# Designing a minibinder against a HicB family antitoxin

A tyrosine on one of the target's helices offers a binder a broad aromatic ring to lie against. The target is a type II toxin-antitoxin system HicB family antitoxin from Lactobacillaceae, and the binder is a 65-residue miniprotein. All structures and effects on binding described here are computed estimates, and none has been tested by experiment.

Target sequence: MSESKFTSYPAVFSQVGHPITVVFPDIPELTVSGENYAEAIVNATTSLKRYLEKNRNSNPSSKPSALKNVRDSFPKNLVQLVAVELNN

Starting binder: NSELLLLSDSEMEELYRLLRRYKRKRRRTSSPIGIRYLSADIAFVEDVIAQAEEAREEAAAEAAQ

Modelled complex:
């Protein structure tokens, strides 16, 4: 089956000074940053795609948390799903 | 809302540029799954811009007092 696979993970954007830091609560080893929100969004998307492609042969140990739950845990942060398309 | 998204003019311009870039990519994409993926990313960027514009309006109103 050569169908595209979508996946998404919630990302938490922190601005305690510069740069803007992006963390994925379900993938703690994946931390990215950007000098502004546009760069941080692009870097989060690119890094998530790369990470998941490197680990496509592993069973993911972390399923994505629900966006609502992460927003409830980080009410003072920008929290959004980052969606990526994975190539086989 | 919060000062979290009180952005500079140049930061706002980068967000609008990113939005235009994502919309162009969606227009070139023929896969229905790809269109859905890009539409979610577009909605995210639009939400950030909306919050940042609201923060600017609130800051401008406070400065005018």
């Amino acid at each position: 089956m050569s169908e595209s696979k979508f996946t998404s993970y919630p990302a938490v954007f922190s601005q305690v000074g510069h740069p803007i830091t992006v963390v994925f609560p379900d993938i703690p080893e994946l931390t990215v940053s950007g000098e502004n929100y546009a760069e941080a969004i692009v870097n989060a998307t690119t890094s998530l795609k790369r990470y998941l492609e490197k680990n496509r042969n592993s069973n993911p140990s972390s399923k994505p948390s629900a966006l609502k739950n992460v927003r409830d845990s980080f009410p003072k942060n920008l929290v959004q799903l980052v969606a990526v398309e994975l190539n086989n | 809302n919060s000062e979290l998204l009180l952005l500079s003019d140049s930061e706002m311009e980068e967000l609008y540029r990113l939005l235009r870039r994502y919309k162009r990519k969606r227009r070139r994409t023929s896969s229905p799954i790809g269109i859905r993926y890009l539409s979610a990313d577009i909605a995210f960027v639009e939400d950030v811009i909306a919050q940042a514009e609201e923060a600017r309006e609130e800051a401008a109103a406070e400065a005018a007092q």

In the starting model, the binder's N-terminal loop and first helix meet the target helix bearing Y37, A38, I41 and V42. Its second helix lies across target strand residues, including F6, F13, L78 and A83. Each round mutates the parent, meaning the best design so far.

Round 1. L5->M + L18->F alters a loop leucine that rests on target Y37 and a first-helix leucine that sits against target A38, I41 and V42. In predicted binding, the parent has a large advantage. The variant cannot be placed reliably on the target. A rigid ring may fit poorly where L18 sat, although either mutation could be responsible.

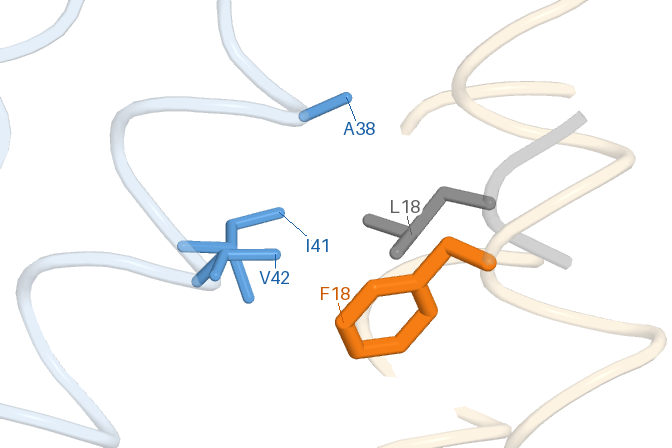
L18->F near target A38, I41 and V42, with the old side chain in gray, the new one in orange and target residues in blue. In every panel, a dashed line is a polar contact in that particular model; the description keeps to bonds found in a majority of the models.

Round 2. F44->Q + V48->F changes the second helix, where F44 contacts target F13, I41 and Q80, and V48 contacts target L78. The pair is predicted to weaken affinity. No dependable bound structure emerges. Glutamine gives up a large nonpolar surface, and a new ring one turn away apparently does not replace it.

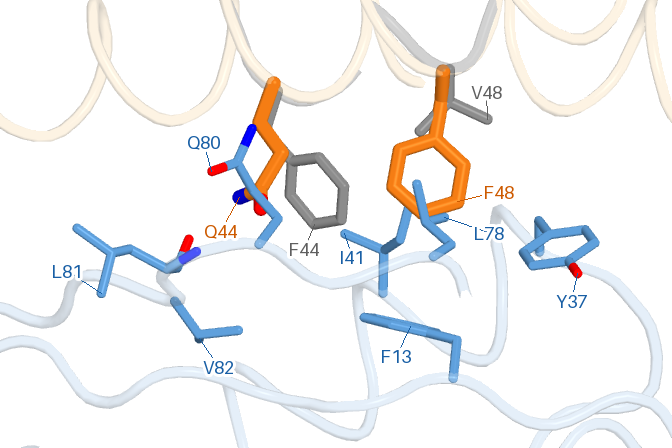
F44->Q + V48->F, overlaid on the parent's pose, near target F13, I41, L78 and Q80.

Round 3. Y22->F + F44->W removes the hydroxyl from a first-helix tyrosine that grazes target I41, V42 and T45, and enlarges the ring lying on target F13, I41 and Q80. The expectation is that binding weakens. The variant's position is uncertain. Tryptophan may be too bulky here, but the lost hydroxyl could also matter.

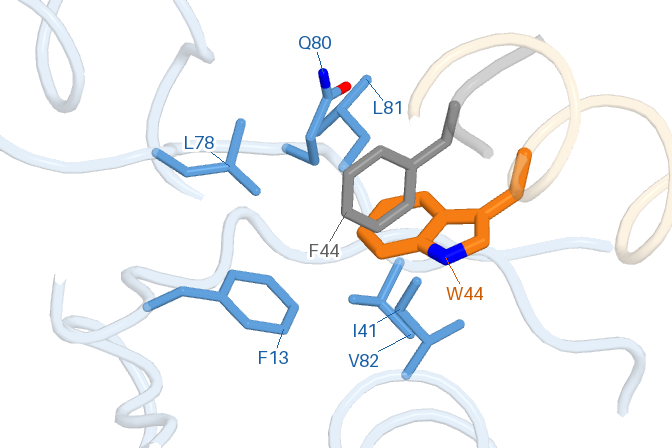
F44->W among target F13, I41, L78 and Q80.

Round 4. L7->Y + L15->A replaces two leucines that contact target Y37, one from the loop and one from the first helix, where L15 also reaches target A38. The computed affinity falls far below the parent's. The model finds no convincing placement. Alanine probably leaves a gap beside the target's ring, and tyrosine may be an awkward fit in the loop.

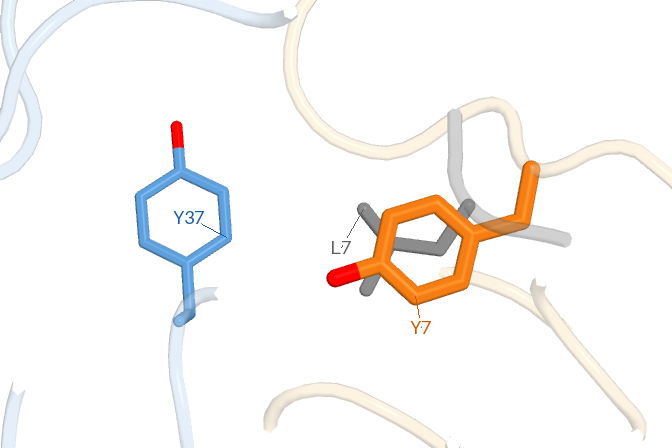
L7->Y beside target Y37.

Round 5. L18->Q changes only the leucine lying against target A38, I41 and V42. Set against this variant, the parent is strongly favored in predicted binding. No reliable complex is obtained. All three target side chains are hydrocarbon, so an amide placed among them would probably lose its hydrogen bonds to water and gain little in return.

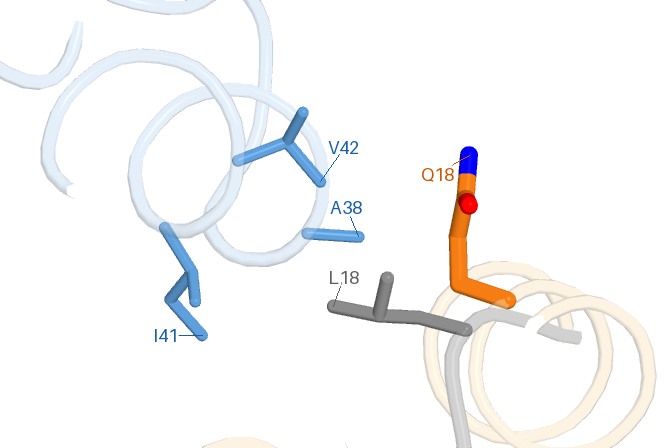
L18->Q facing target A38, I41 and V42.

Round 6. Y37->I replaces the binder's own Y37, a second-helix residue that contacts target F6, A83 and V84. This mutation improves the modeled affinity, and the variant becomes the parent. Isoleucine keeps those contacts and adds target E85. A compact, branched side chain may settle against these strands more readily than a long phenolic one.

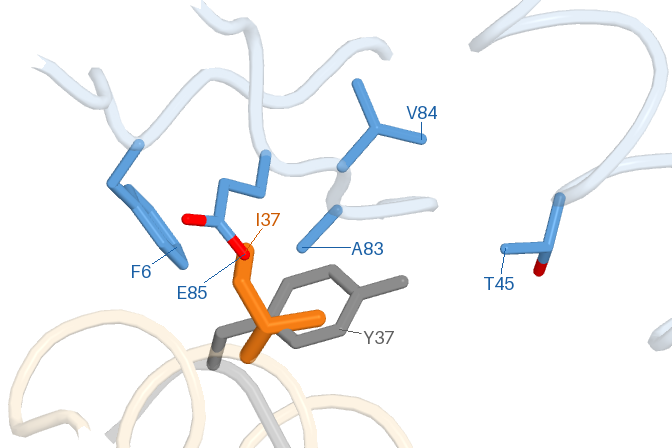
Binder Y37->I near target F6, A83, V84 and E85.

Round 7. E11->Q + L15->V neutralizes a first-helix glutamate that now only brushes target N36 and Y37, and shortens the leucine on target Y37 and A38. Binding is expected to weaken greatly. The variant has no well-defined position. Valine has less reach than leucine and is less suited to a helix, a plausible cause, though the lost charge may contribute.

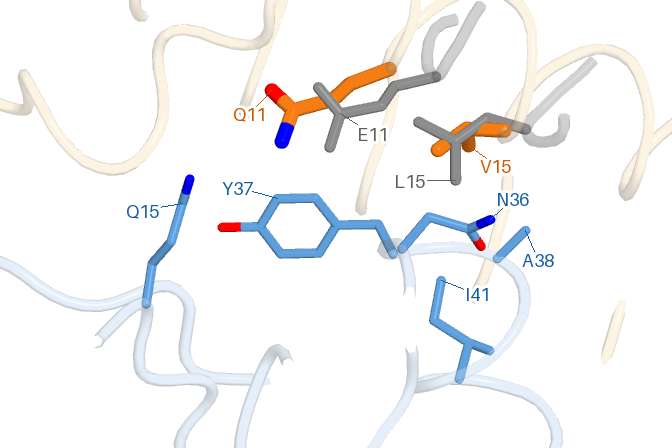
E11->Q + L15->V near target N36, Y37 and A38.

Round 8. L15->F + L18->K replaces both first-helix leucines that together cover target Y37, A38, I41 and V42. The predicted affinity trails the parent's by a wide margin. New contacts cannot be assigned with confidence. Burying a charge on this nonpolar patch is probably costly, in keeping with round 5, and the effect of the phenylalanine cannot be separated from it.

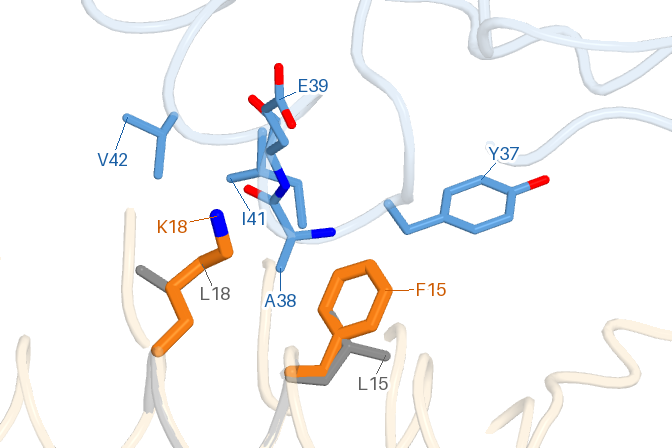
L15->F + L18->K, overlaid on the parent's pose, near target Y37, A38, I41 and V42.

Round 9. E11->R + L15->Y reverses the charge lightly touching target N36 and Y37, and substitutes a ring for the leucine on target Y37 and A38. The comparison of computed binding goes heavily to the parent. The model settles on no trustworthy arrangement. Smaller and larger replacements for L15 have now both fared badly, suggesting a close fit, although each came with a second mutation.

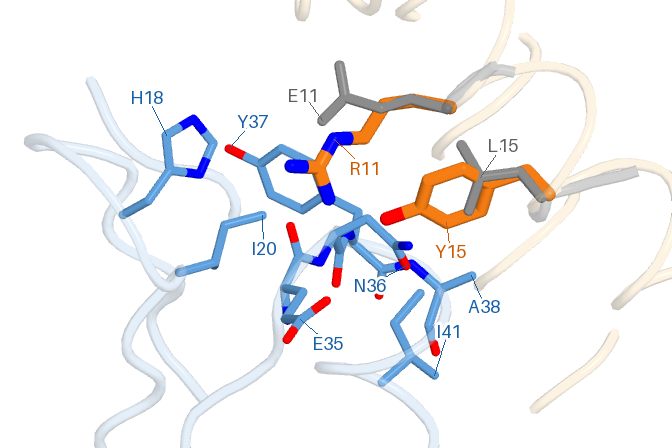
E11->R + L15->Y, overlaid on the parent's pose, near target N36, Y37 and A38.

Round 10. L18->N puts a short amide in place of the leucine contacting target A38, I41 and V42. It sharply reduces the predicted affinity. The bound geometry is again unresolved. Asparagine branches at the same carbon as leucine, so the result suggests that a similar outline is of little use without nonpolar character.

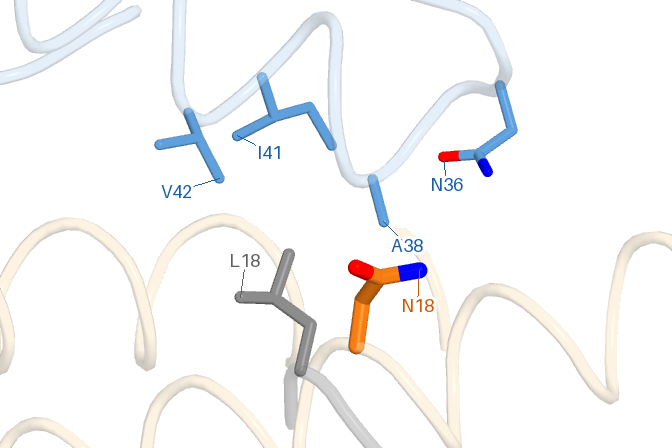
L18->N near target N36, A38, I41 and V42.

Round 11. L5->P + Y22->K changes the loop leucine on target Y37 and the tyrosine that skims target I41 and V42. Much weaker binding is the expected result. The binder shifts, with P5 still on target Y37 and K22 just reaching target I41 and T45. Binder L4 takes over from L7 on target Y37, binder L38 meets target F6, and binder K25 forms a salt bridge with target E85, while binder I33 leaves target S4 and E85. Proline's restricted backbone may redirect the loop, and the new contacts apparently do not repay those lost.

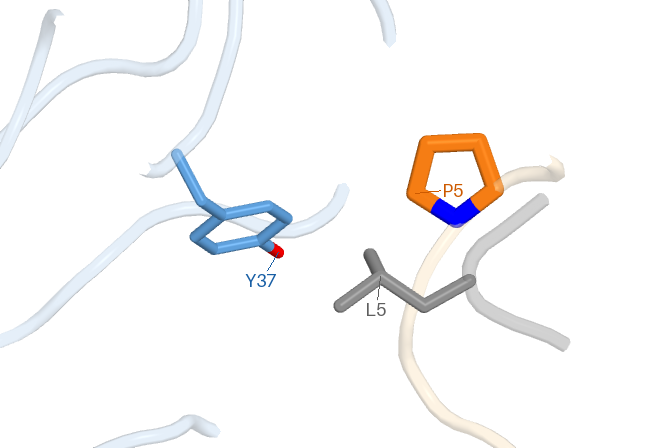
L5->P beside target Y37, with the parent overlaid on the new pose.

Round 12. S2->P + L4->D alters two loop residues that have no persistent contact with the target. The computed affinity exceeds the parent's, and both mutations are carried forward. P2 now rests against target N77, and D4 grazes target Q15. Proline may steady the loop, or aspartate may suit an exposed position better than leucine does; the gain belongs to the pair.

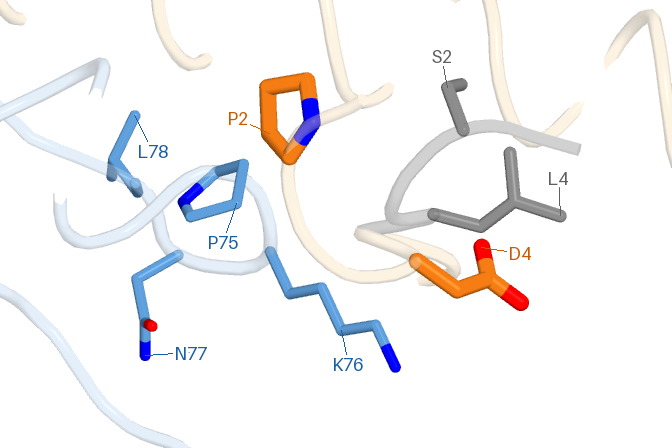
S2->P + L4->D near target P75, K76, N77 and L78, with the previous parent overlaid on the new pose.

Round 13. I33->R replaces a second-helix isoleucine that lies against target S4, K5 and E85. Between variant and parent, predicted binding favors the parent. Arginine retains target S4 and E85 but loses K5, and no salt bridge appears. Elsewhere, binder R36 leaves target F6 and binder D47 meets target Q80. Although its partners are polar, isoleucine may fit their carbon atoms better than a long, flexible side chain can.

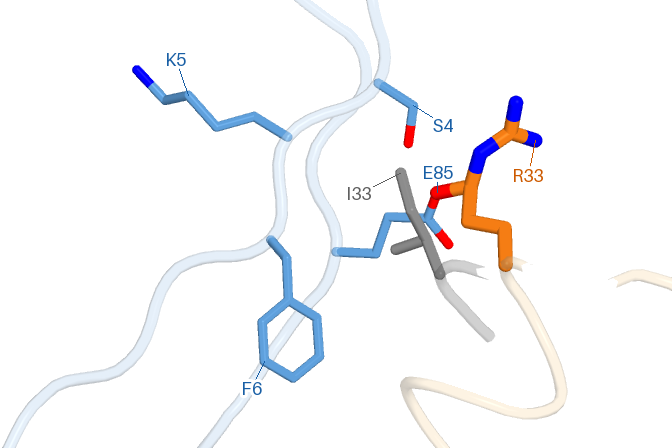
I33->R near target S4, K5, F6 and E85.

Round 14. L5->F + L18->H substitutes rings for the leucine on target Y37 and the leucine on target A38, I41 and V42. Together they greatly lower the modeled affinity. The complex is too uncertain to interpret. A polar histidine at position 18 is the likelier cause, given rounds 5 and 10, but the loop mutation may add to the loss.

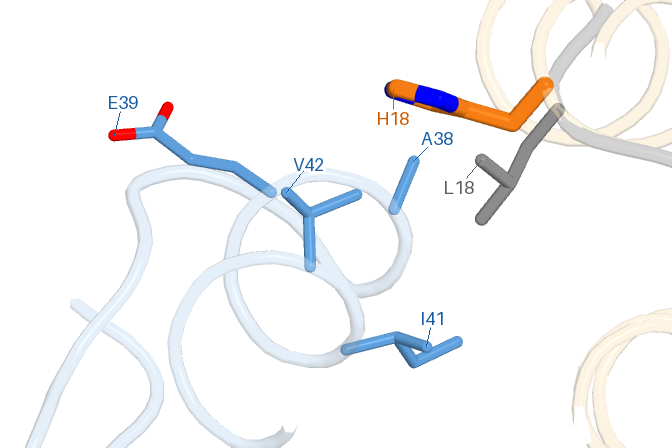
L18->H near target A38, E39, I41 and V42.

Round 15. E3->F changes a loop residue whose backbone forms a hydrogen bond with the backbone of target K76. Binding is expected to stay about the same, and the parent is retained. Phenylalanine makes no lasting contact with the target. The hydrogen bond thus disappears at little apparent cost, suggesting that it is peripheral.

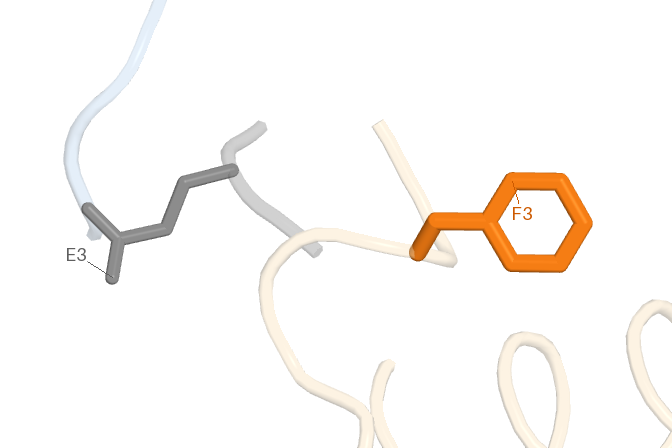
E3->F, with the parent overlaid on the new pose and no target residue close enough to draw.

Round 16. A40->M lengthens a second-helix alanine that only just reaches target A83. The predicted affinity surpasses the parent's, and the variant takes its place. Methionine lies against target F6, L81 and A83. Its flexible, nonpolar chain probably fills space that a methyl group leaves empty, between binder I37 and F44 on the same helical face.

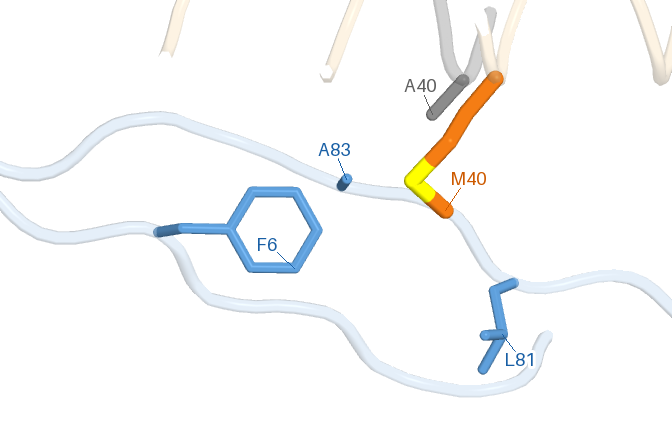
A40->M near target F6, L81 and A83.

Round 17. P2->K replaces the loop proline, which in this parent lightly touches target P75, K76, N77 and L78. Variant and parent are roughly tied in computed binding, so proline stays. Lysine finds no stable partner on the target. Proline therefore seems dispensable in this background, a caution against crediting it alone for round 12.

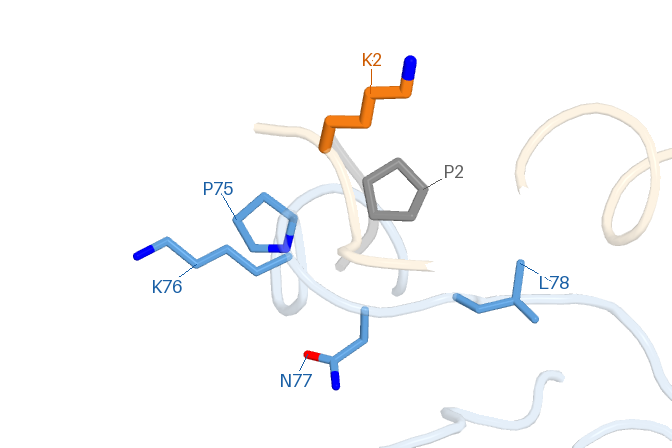
P2->K near target P75, K76, N77 and L78.

Round 18. E3->D + I37->Y shortens the loop residue whose backbone bonds to target K76, and restores tyrosine where isoleucine contacts target F6, A83, V84 and E85. The combination is predicted to weaken affinity severely. D3 holds no regular contact, and the tyrosine meets target F6, T7 and A83. Binder D41 gains contact with target A83 and a hydrogen bond to its backbone, but binder I33 loses target K5 and E85, and binder R36 loses target F6. Rounds 6 and 15 point to the tyrosine as the likelier cause, perhaps because its bulk unseats its neighbors.

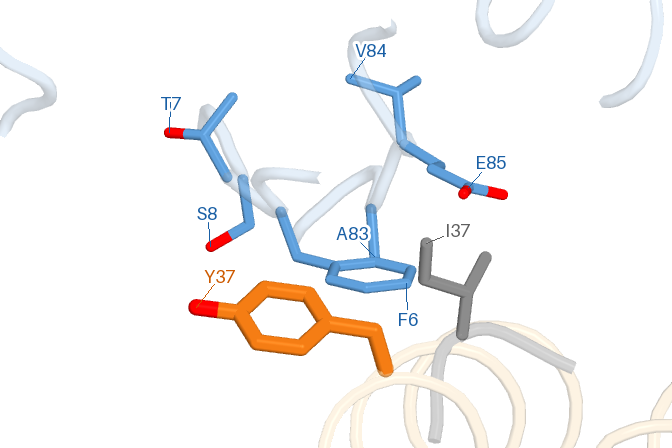
Binder I37->Y near target F6, T7, A83, V84 and E85.

Round 19. I33->Q places an amide where isoleucine meets target S4, K5 and E85. The expectation is for much weaker binding. Glutamine forms a hydrogen bond with target S4 and contacts target F6, but gives up target K5 and E85; binder E11 also settles against target N36. As in round 13, a flexible polar side chain seems a poor substitute for compact packing, though the contacts do not explain why the loss is so large.

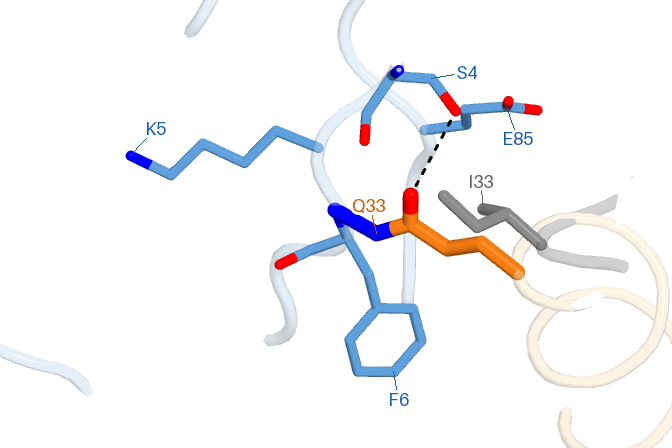
I33->Q near target S4, K5, F6 and E85.

The best design overall is the one made in round 16. It carries S2->P + L4->D + Y37->I + A40->M, its interface is modeled with confidence, and its predicted binding is far better than that of the starting binder.

Final binder: NPEDLLLSDSEMEELYRLLRRYKRKRRRTSSPIGIRILSMDIAFVEDVIAQAEEAREEAAAEAAQ

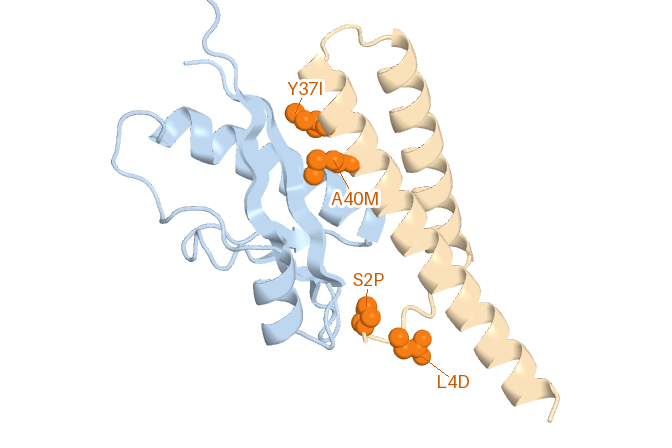
The final complex, with the target in pale blue, the binder in pale orange and side chains that differ from the start as orange spheres.

The predictions favor a largely nonpolar binding face that spans two patches. On the target's helix, they favor binder L18 against A38, I41 and V42, with binder L5, L7 and L15 gathered around target Y37. The evidence is firmest for L18, where either amide alone is very damaging in the models; the other three leucines were changed only in pairs of mutations.

On the target's strands, the predictions favor compact isoleucines at binder positions 33 and 37, and a longer nonpolar side chain, methionine, at position 40 to reach target F6, L81 and A83. Binder F44 and V48 extend this face toward target F13 and L78 and appear worth keeping, again on paired evidence. Binder positions 2 and 3 tolerate some change. The models argue against polar or charged residues at binder positions 18 and 33, tyrosine at 37 and, less certainly, a change of size at 15. A new hydrogen bond or salt bridge is not expected to make up for disturbed packing at these sites.